Researcher: The starting design is a 122-residue nanobody against a PRC-barrel domain-containing protein from Streptosporangiaceae.

Target: MLPGRVLDVSALIDIAVAKTEYSRSIAAMCLFRGGGICIPATGLAAVLSISPISTQVELFELVTTPGVKIDDFTHGKVGEIAEILDGSRDITAGHVVWCARSTKWPILTDRGGELVQYDQHITIDPLP

Starting design: QVQLVESGGGLVQAGGSLRLSCAASGRTSSIDGMGWFRQAPGKERDIVAAIHLRLGWLYYADSVKGRFTISRDNAKNTVYLQMNSLKPEDTAVYYCNAVRWYDDEFKYDDSWGQGTQVTVSS

Computed backbone of the complex, before any changes:
Amino acid sequence: MLPGRVLDVSALIDIAVAKTEYSRSIAAMCLFRGGGICIPATGLAAVLSISPISTQVELFELVTTPGVKIDDFTHGKVGEIAEILDGSRDITAGHVVWCARSTKWPILTDRGGELVQYDQHITIDPLP
Amino acid sequence: QVQLVESGGGLVQAGGSLRLSCAASGRTSSIDGMGWFRQAPGKERDIVAAIHLRLGWLYYADSVKGRFTISRDNAKNTVYLQMNSLKPEDTAVYYCNAVRWYDDEFKYDDSWGQGTQVTVSS
């Protein structure tokens, strides 16, 4: 049984524009036999803000799919995310690492080397 | 509430092809994904391929990429596994599986077919 995935901003882009087949293939596996898909709301907002309508439509199809959940950026998490950031202003990195701690799932991302600096115990599933 | 019936297994020489079918009946409107597992003697069931019925996205295990193709017939709630370039290592019982996700939390139910034997002789 495979774990689910936490989707970083790069995975959301890869899914939405089909830049590679990898992210969609992993998502299909997660939604068939994995633990599901977790999307940090901060990363989703960041991708939507720079995306054309066609990309936004693809992302809305994904986030409305059963087995996919958006993780909200709530006040109850701010202390832990601030600790993870430890002076960094990269909110999307802090939030995605928090989600990886919470789910214990790998992060699908192209910046795994950067993310492990925030927490060396997280697991990275690198984009090709 | 979902019944799955596999067909198309059999004995084939290495290099040959088989096409498996899995017909779903019952409350099929609740199915989110369908796919295939296989189990060789003394081993656990391993995922082979899957298709998400809403998104249309496909998954293949590395061991079958380029040789196997999963597809569906929307009119019949049937999925297929086309298996080409078969190897003795593909010998297993092949099971169809269908999944339904709950609305909340990361929970799902699944249904299994009875399995169909695929034997690839060298």

How does it sit?

Modeller: Structures and outcomes here are computed rather than measured, each effect reflecting how a model rates the predicted interface. Numbering is sequential along each chain, not by an antibody scheme.

The binder's Phe37, Ile47, Ala50, Asn97 and Val99 surround target Phe32, and its Asp110 pairs with target Arg33. CDR2 lies against the target's helices, while binder Trp101 and Phe106 in CDR3 cover neighbouring loops and strands.

Researcher: The first round makes three binder replacements: Met34 to Ile, Ala50 to Leu and Asp110 to Gln. Met34 grazes target Phe32, Ala50 rests against it, and Asp110 forms a salt bridge with target Arg33. Do we lose affinity?

Modeller: Yes, predicted affinity falls sharply. Leu50 reaches target Met29 as well as Phe32, but binder Ile47 and Asn97 lose that ring, and Gln110 finds no stable partner. Crowding and the missing charge could both contribute.

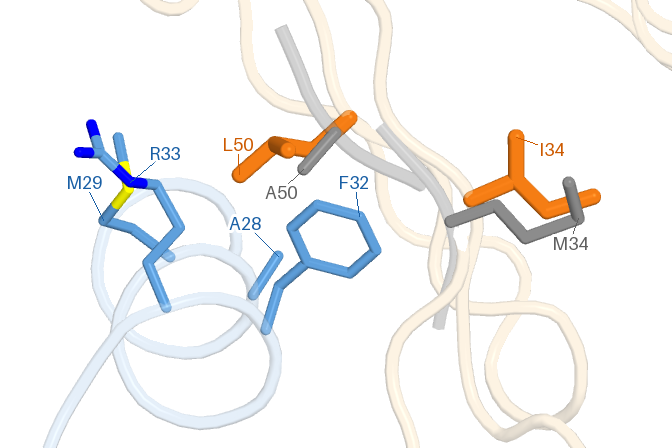
Ala50 to Leu and Met34 to Ile near target Met29, Phe32 and Arg33, with old side chains gray, new ones orange and target residues blue. In every panel, a dashed line is a polar contact in that particular model; a bond that most other predictions lack is treated as absent in the text.

Researcher: Binder Gly33 only brushes target Phe32. Is the Gly33 to Phe variant predicted to be the better binder?

Modeller: No, predicted far worse. The ring meets target Ala28, Leu31 and Phe32, but binder His52 loses target Leu31, and binder Arg54 loses its hydrogen bonds to target Thr64. The added bulk probably displaces its neighbours.

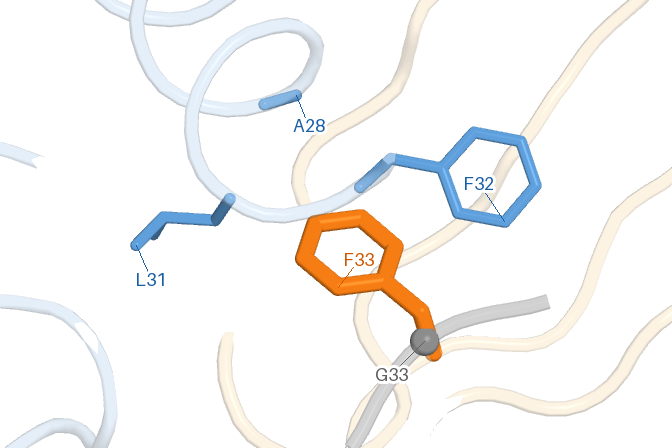
Gly33 to Phe beside target Ala28, Leu31 and Phe32.

Researcher: Binder Trp57 lies against target Ile15, Arg24, Ala27 and Leu62, while binder Gly35 and Leu58 make only marginal contact. With Gly35 to Ile, Trp57 to Thr and Leu58 to Ser, would binding suffer?

Modeller: Yes, predicted binding suffers badly, and the nanobody cannot be placed reliably. Losing the aromatic ring or filling the space beside the glycine might be responsible, but the effects cannot be separated.

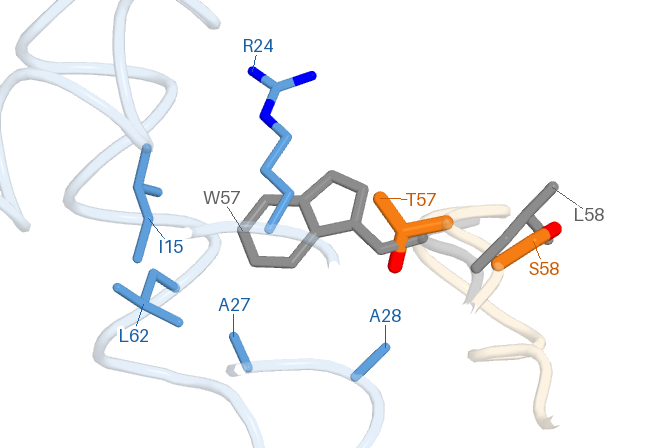
Trp57 to Thr and Leu58 to Ser, laid onto the parent's pose near target Ile15, Arg24, Ala27 and Leu62.

Researcher: Binder Gly35 skims target Phe32. Would swapping the parent sequence for the Gly35 to Ala variant improve our hit?

Modeller: No, a predicted setback. Ala35 makes no lasting contact and the nanobody shifts. Binder Asp46 gains a salt bridge with target Arg33, but binder Phe37 loses target Phe32 and Arg33. Even a methyl group seems hard to accommodate here.

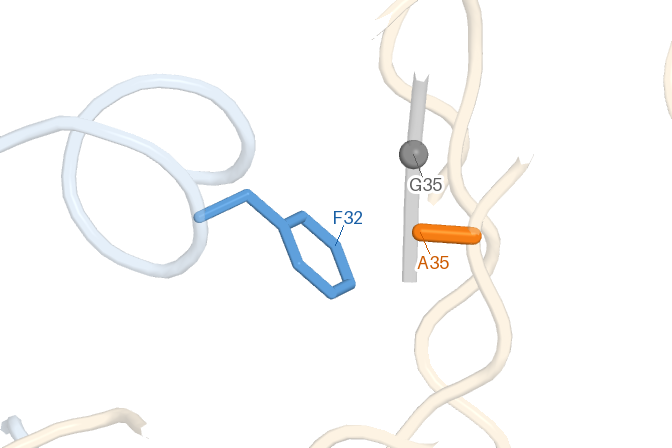
Gly35 to Ala beside target Phe32.

Researcher: Binder Leu55 touches target Glu61, Leu62 and Thr65, next to the patch under binder Trp57. What are Gly35 to Trp, Leu55 to Thr and Trp57 to Tyr likely to do to binding?

Modeller: The prediction is greatly diminished binding, with no dependable placement. Tryptophan where alanine was already unfavourable is a plausible cause, though the smaller CDR2 side chains may contribute.

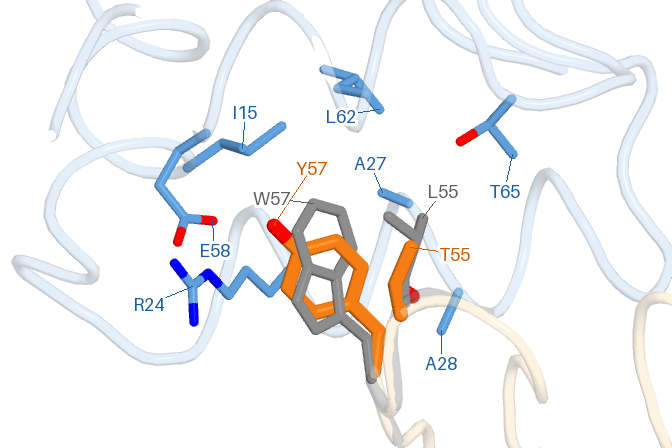
Trp57 to Tyr and Leu55 to Thr, laid onto the parent's pose near target Ile15, Arg24, Leu62 and Thr65.

Researcher: Binder Asp32 touches target Pro66, binder Met34 grazes target Phe32, and binder Tyr59 covers target Ser25 and Met29. If we make Asp32 to Glu, Met34 to Thr and Tyr59 to His, do we lose affinity?

Modeller: Yes, modelled affinity falls steeply. His59 keeps target Met29 and hydrogen bonds to Ser25, the other two keep their contacts, and binder Arg54 loosens on target Thr64. These modest changes do not explain so large a fall.

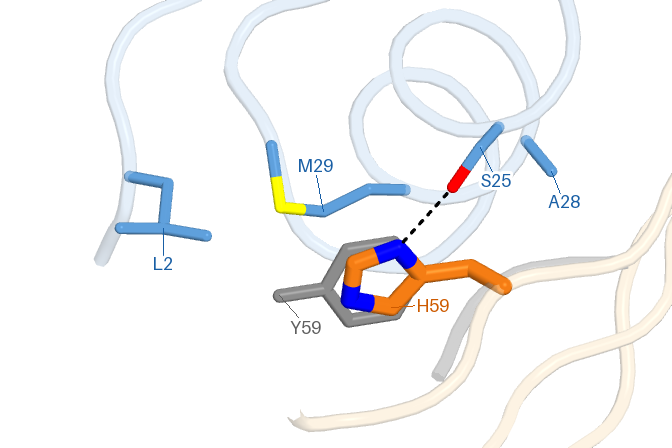
Tyr59 to His near target Ser25, Ala28 and Met29.

Researcher: Is Tyr59 to Ile alone, removing that ring from target Ser25 and Met29, predicted to give the better binder?

Modeller: No, predicted worse. Ile59 contacts target Ala28, Met29 and Phe32, while binder Phe106 loses target Gly67. A flat ring with a polar tip may suit this helix better than a branched hydrocarbon.

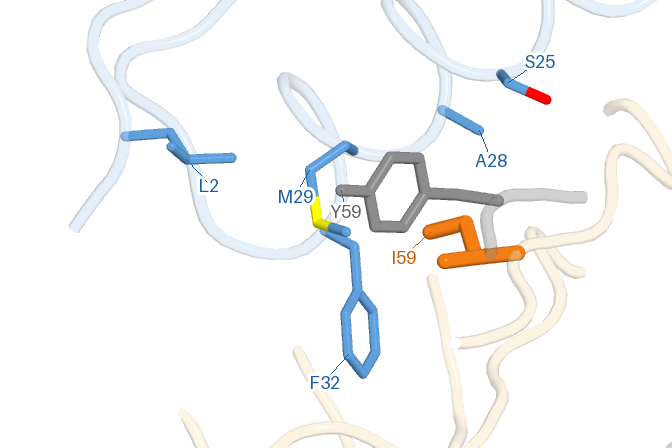
Tyr59 to Ile near target Ser25, Ala28, Met29 and Phe32.

Researcher: If Gly33 to Ser were made, where the binder just brushes target Phe32, would binding suffer?

Modeller: No, predicted binding actually improves, and this becomes the parent sequence. Ser33 rests against target Phe32 and hydrogen bonds to the backbone of target Leu31, although binder Arg54 loses some contact with target Thr64. Serine appears small enough to fit where phenylalanine crowds, while adding a polar anchor.

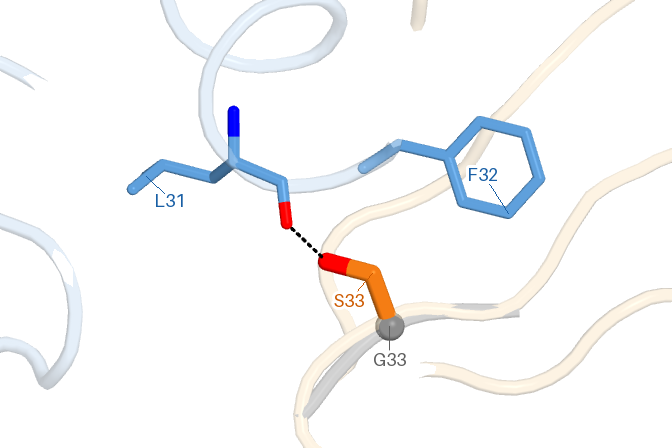
Gly33 to Ser beside target Leu31 and Phe32.

Researcher: The next round combines Trp57 to Phe, Leu58 to Thr and Asp104 to Gly. Trp57 covers the target's Ile15 patch, Leu58 skims target Arg24, Ser25 and Ala28, and Asp104 grazes target Lys69. Would this swap improve our hit?

Modeller: Yes, a predicted improvement, and all three join Ser33 in the parent sequence. Phe57 keeps target Ile15, Arg24 and Ala27, trading Leu62 for Ala28, while Thr58 and Gly104 stay peripheral. Binder Arg54 and Leu55 gain contact with target Glu61 and Leu62, respectively. The smaller ring may let CDR2 settle, but no replacement can be credited alone.

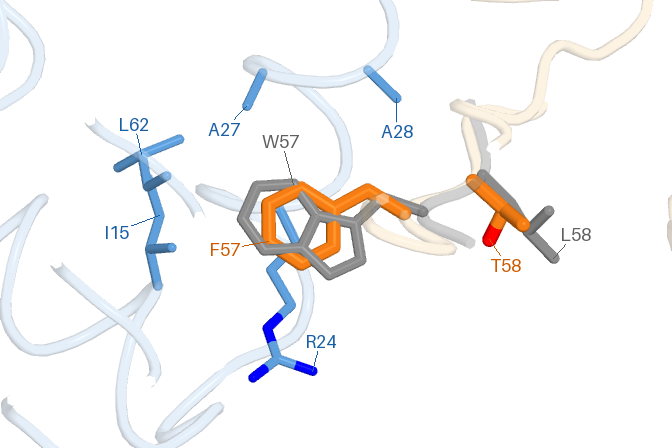
Trp57 to Phe and Leu58 to Thr near target Ile15, Arg24, Ala27, Ala28 and Leu62.

Researcher: Binder Arg54 forms a salt bridge with target Glu61 and hydrogen bonds to Thr64 and Thr65. Binder Asp32 touches target Pro66, and binder Gly104 grazes target Lys69. What are Asp32 to Asn, Arg54 to Tyr and Gly104 to Leu likely to do?

Modeller: They are expected to diminish binding greatly. Neither Tyr54 nor Leu104 holds a contact, and Asn32 scarcely reaches target Pro66. Losing arginine's charge and hydrogen bonds is a likely contributor.

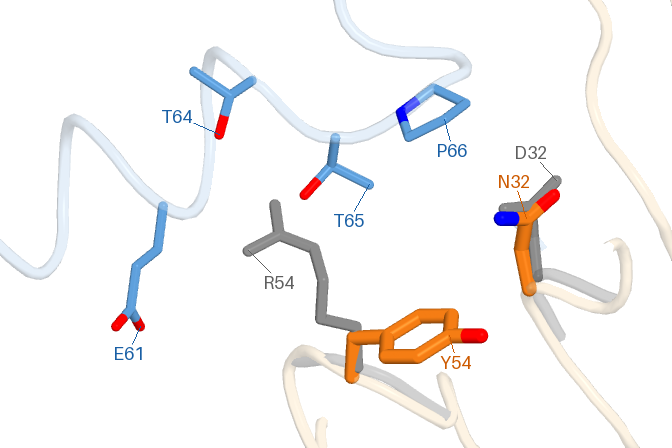
Arg54 to Tyr and Asp32 to Asn near target Glu61, Thr64, Thr65 and Pro66.

Researcher: Binder Arg54 and Leu55 both meet target Glu61 and Thr65, and binder Tyr108 touches target Met1 and Arg33. With Arg54 to His, Leu55 to Tyr and Tyr108 to Phe, do we lose affinity?

Modeller: Yes, computed affinity drops heavily. Tyr55 hydrogen bonds to target Thr64, and Phe108 trades target Arg33 for Gly34. His54 has no stable partner: shorter and mostly neutral, it probably cannot stand in for arginine.

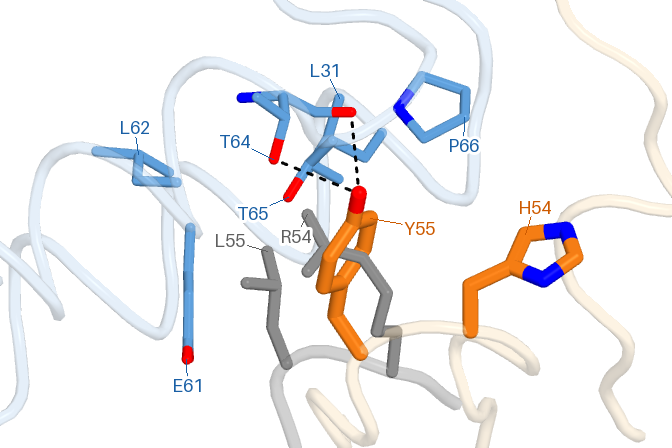
Leu55 to Tyr and Arg54 to His near target Glu61, Leu62, Thr64 and Thr65.

Researcher: Take Asp32 to Glu, Gly35 to Ala and Tyr59 to Ile, at positions facing target Pro66, Phe32 and Met29, respectively. Is that predicted to be the better binder?

Modeller: No, predicted far worse, with no trustworthy arrangement to inspect. Ala35 and Ile59 were each unfavourable alone, so their costs may compound.

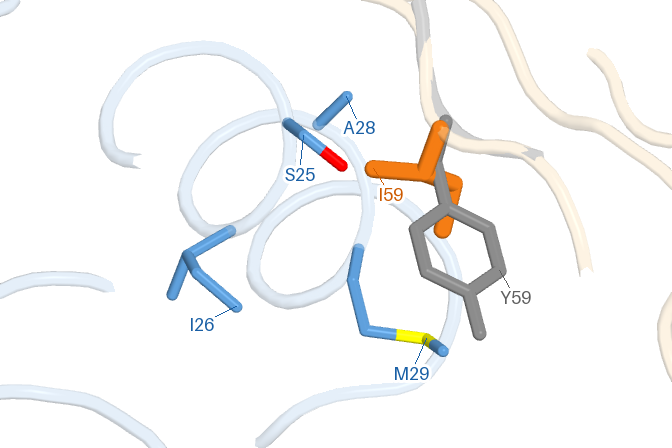
Tyr59 to Ile, laid onto the parent's pose near target Ser25, Ile26, Ala28 and Met29.

Researcher: Binder His52 sits against target Leu31 and Thr65. If His52 to Tyr were made, would binding suffer?

Modeller: Yes, modelled binding suffers severely. Tyr52 keeps both contacts and hydrogen bonds to the backbone of target Pro66. However, binder Arg54 loses part of its hold on target Glu61, and binder Phe106 loses target Gly67. The longer ring may push its neighbours out of place.

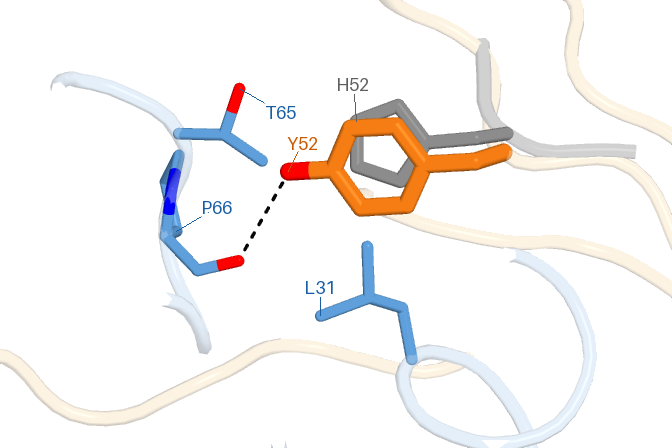
His52 to Tyr beside target Leu31, Thr65 and Pro66.

Researcher: Binder Leu55 nestles among target Glu61, Leu62 and Thr65. Would swapping the parent sequence for the Leu55 to Tyr variant improve our hit?

Modeller: No, a predicted setback. Tyr55 hydrogen bonds to those same residues, but binder His52 loses target Thr65, and binder Arg54 again loosens on target Glu61. The new bonds apparently do not repay that disturbance.

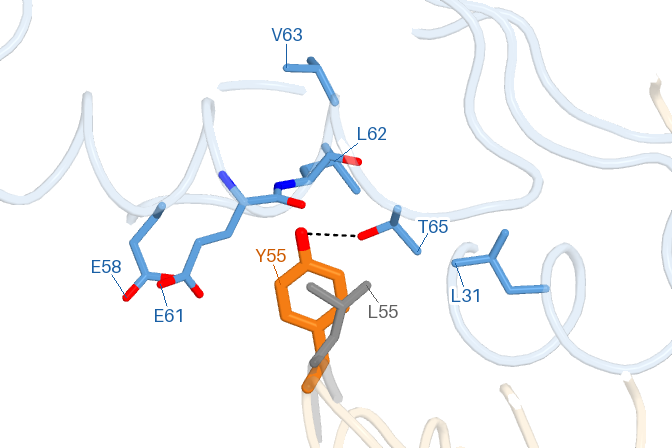
Leu55 to Tyr near target Glu61, Leu62 and Thr65.

Researcher: What are Arg54 to Asp, Leu55 to Ser and Thr58 to Ile likely to do? The first two positions hold the target around Glu61, and the third skims it around Ser25.

Modeller: Predicted binding is much diminished, and no reliable complex emerges. Aspartate could repel target Glu61, and serine would give up leucine's hydrophobic contact, though neither effect is isolated.

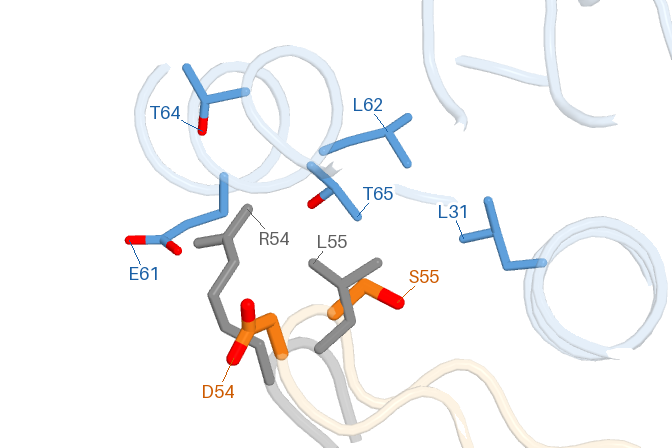
Arg54 to Asp and Leu55 to Ser, laid onto the parent's pose near target Glu61, Leu62, Thr64 and Thr65.

Researcher: Which design comes out best overall?

Modeller: The one carrying Gly33 to Ser, Trp57 to Phe, Leu58 to Thr and Asp104 to Gly. It is predicted to bind far better than the start, with a confidently modelled interface.

Final design: QVQLVESGGGLVQAGGSLRLSCAASGRTSSIDSMGWFRQAPGKERDIVAAIHLRLGFTYYADSVKGRFTISRDNAKNTVYLQMNSLKPEDTAVYYCNAVRWYDGEFKYDDSWGQGTQVTVSS

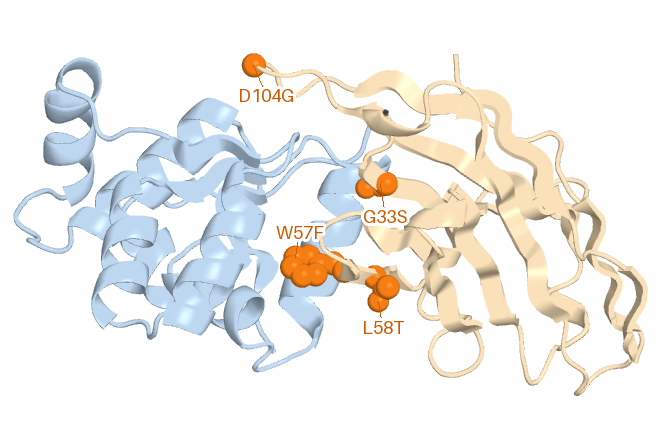
The whole final complex, with the target pale blue, the binder pale orange and side chains that differ from the start as orange spheres.

Researcher: What does this target want from a binder?

Modeller: The predictions favor a close fit around target Phe32, lined by binder Phe37, Ile47, Ala50 and Val99, with glycine at binder position 35 and a small hydrogen-bonding serine at 33. They favor keeping opposite charges paired, binder Arg54 with target Glu61 and binder Asp110 with target Arg33, although neither was replaced alone.

In CDR2, they favor compact histidine at 52, hydrophobic leucine at 55, an aromatic ring at 57 and tyrosine at 59. Binder Trp101 and Phe106 supply broad aromatic contact but were never varied. The main thing to avoid is extra bulk at binder positions 33, 35, 52 and 55, where new contacts tend to come at the expense of existing ones.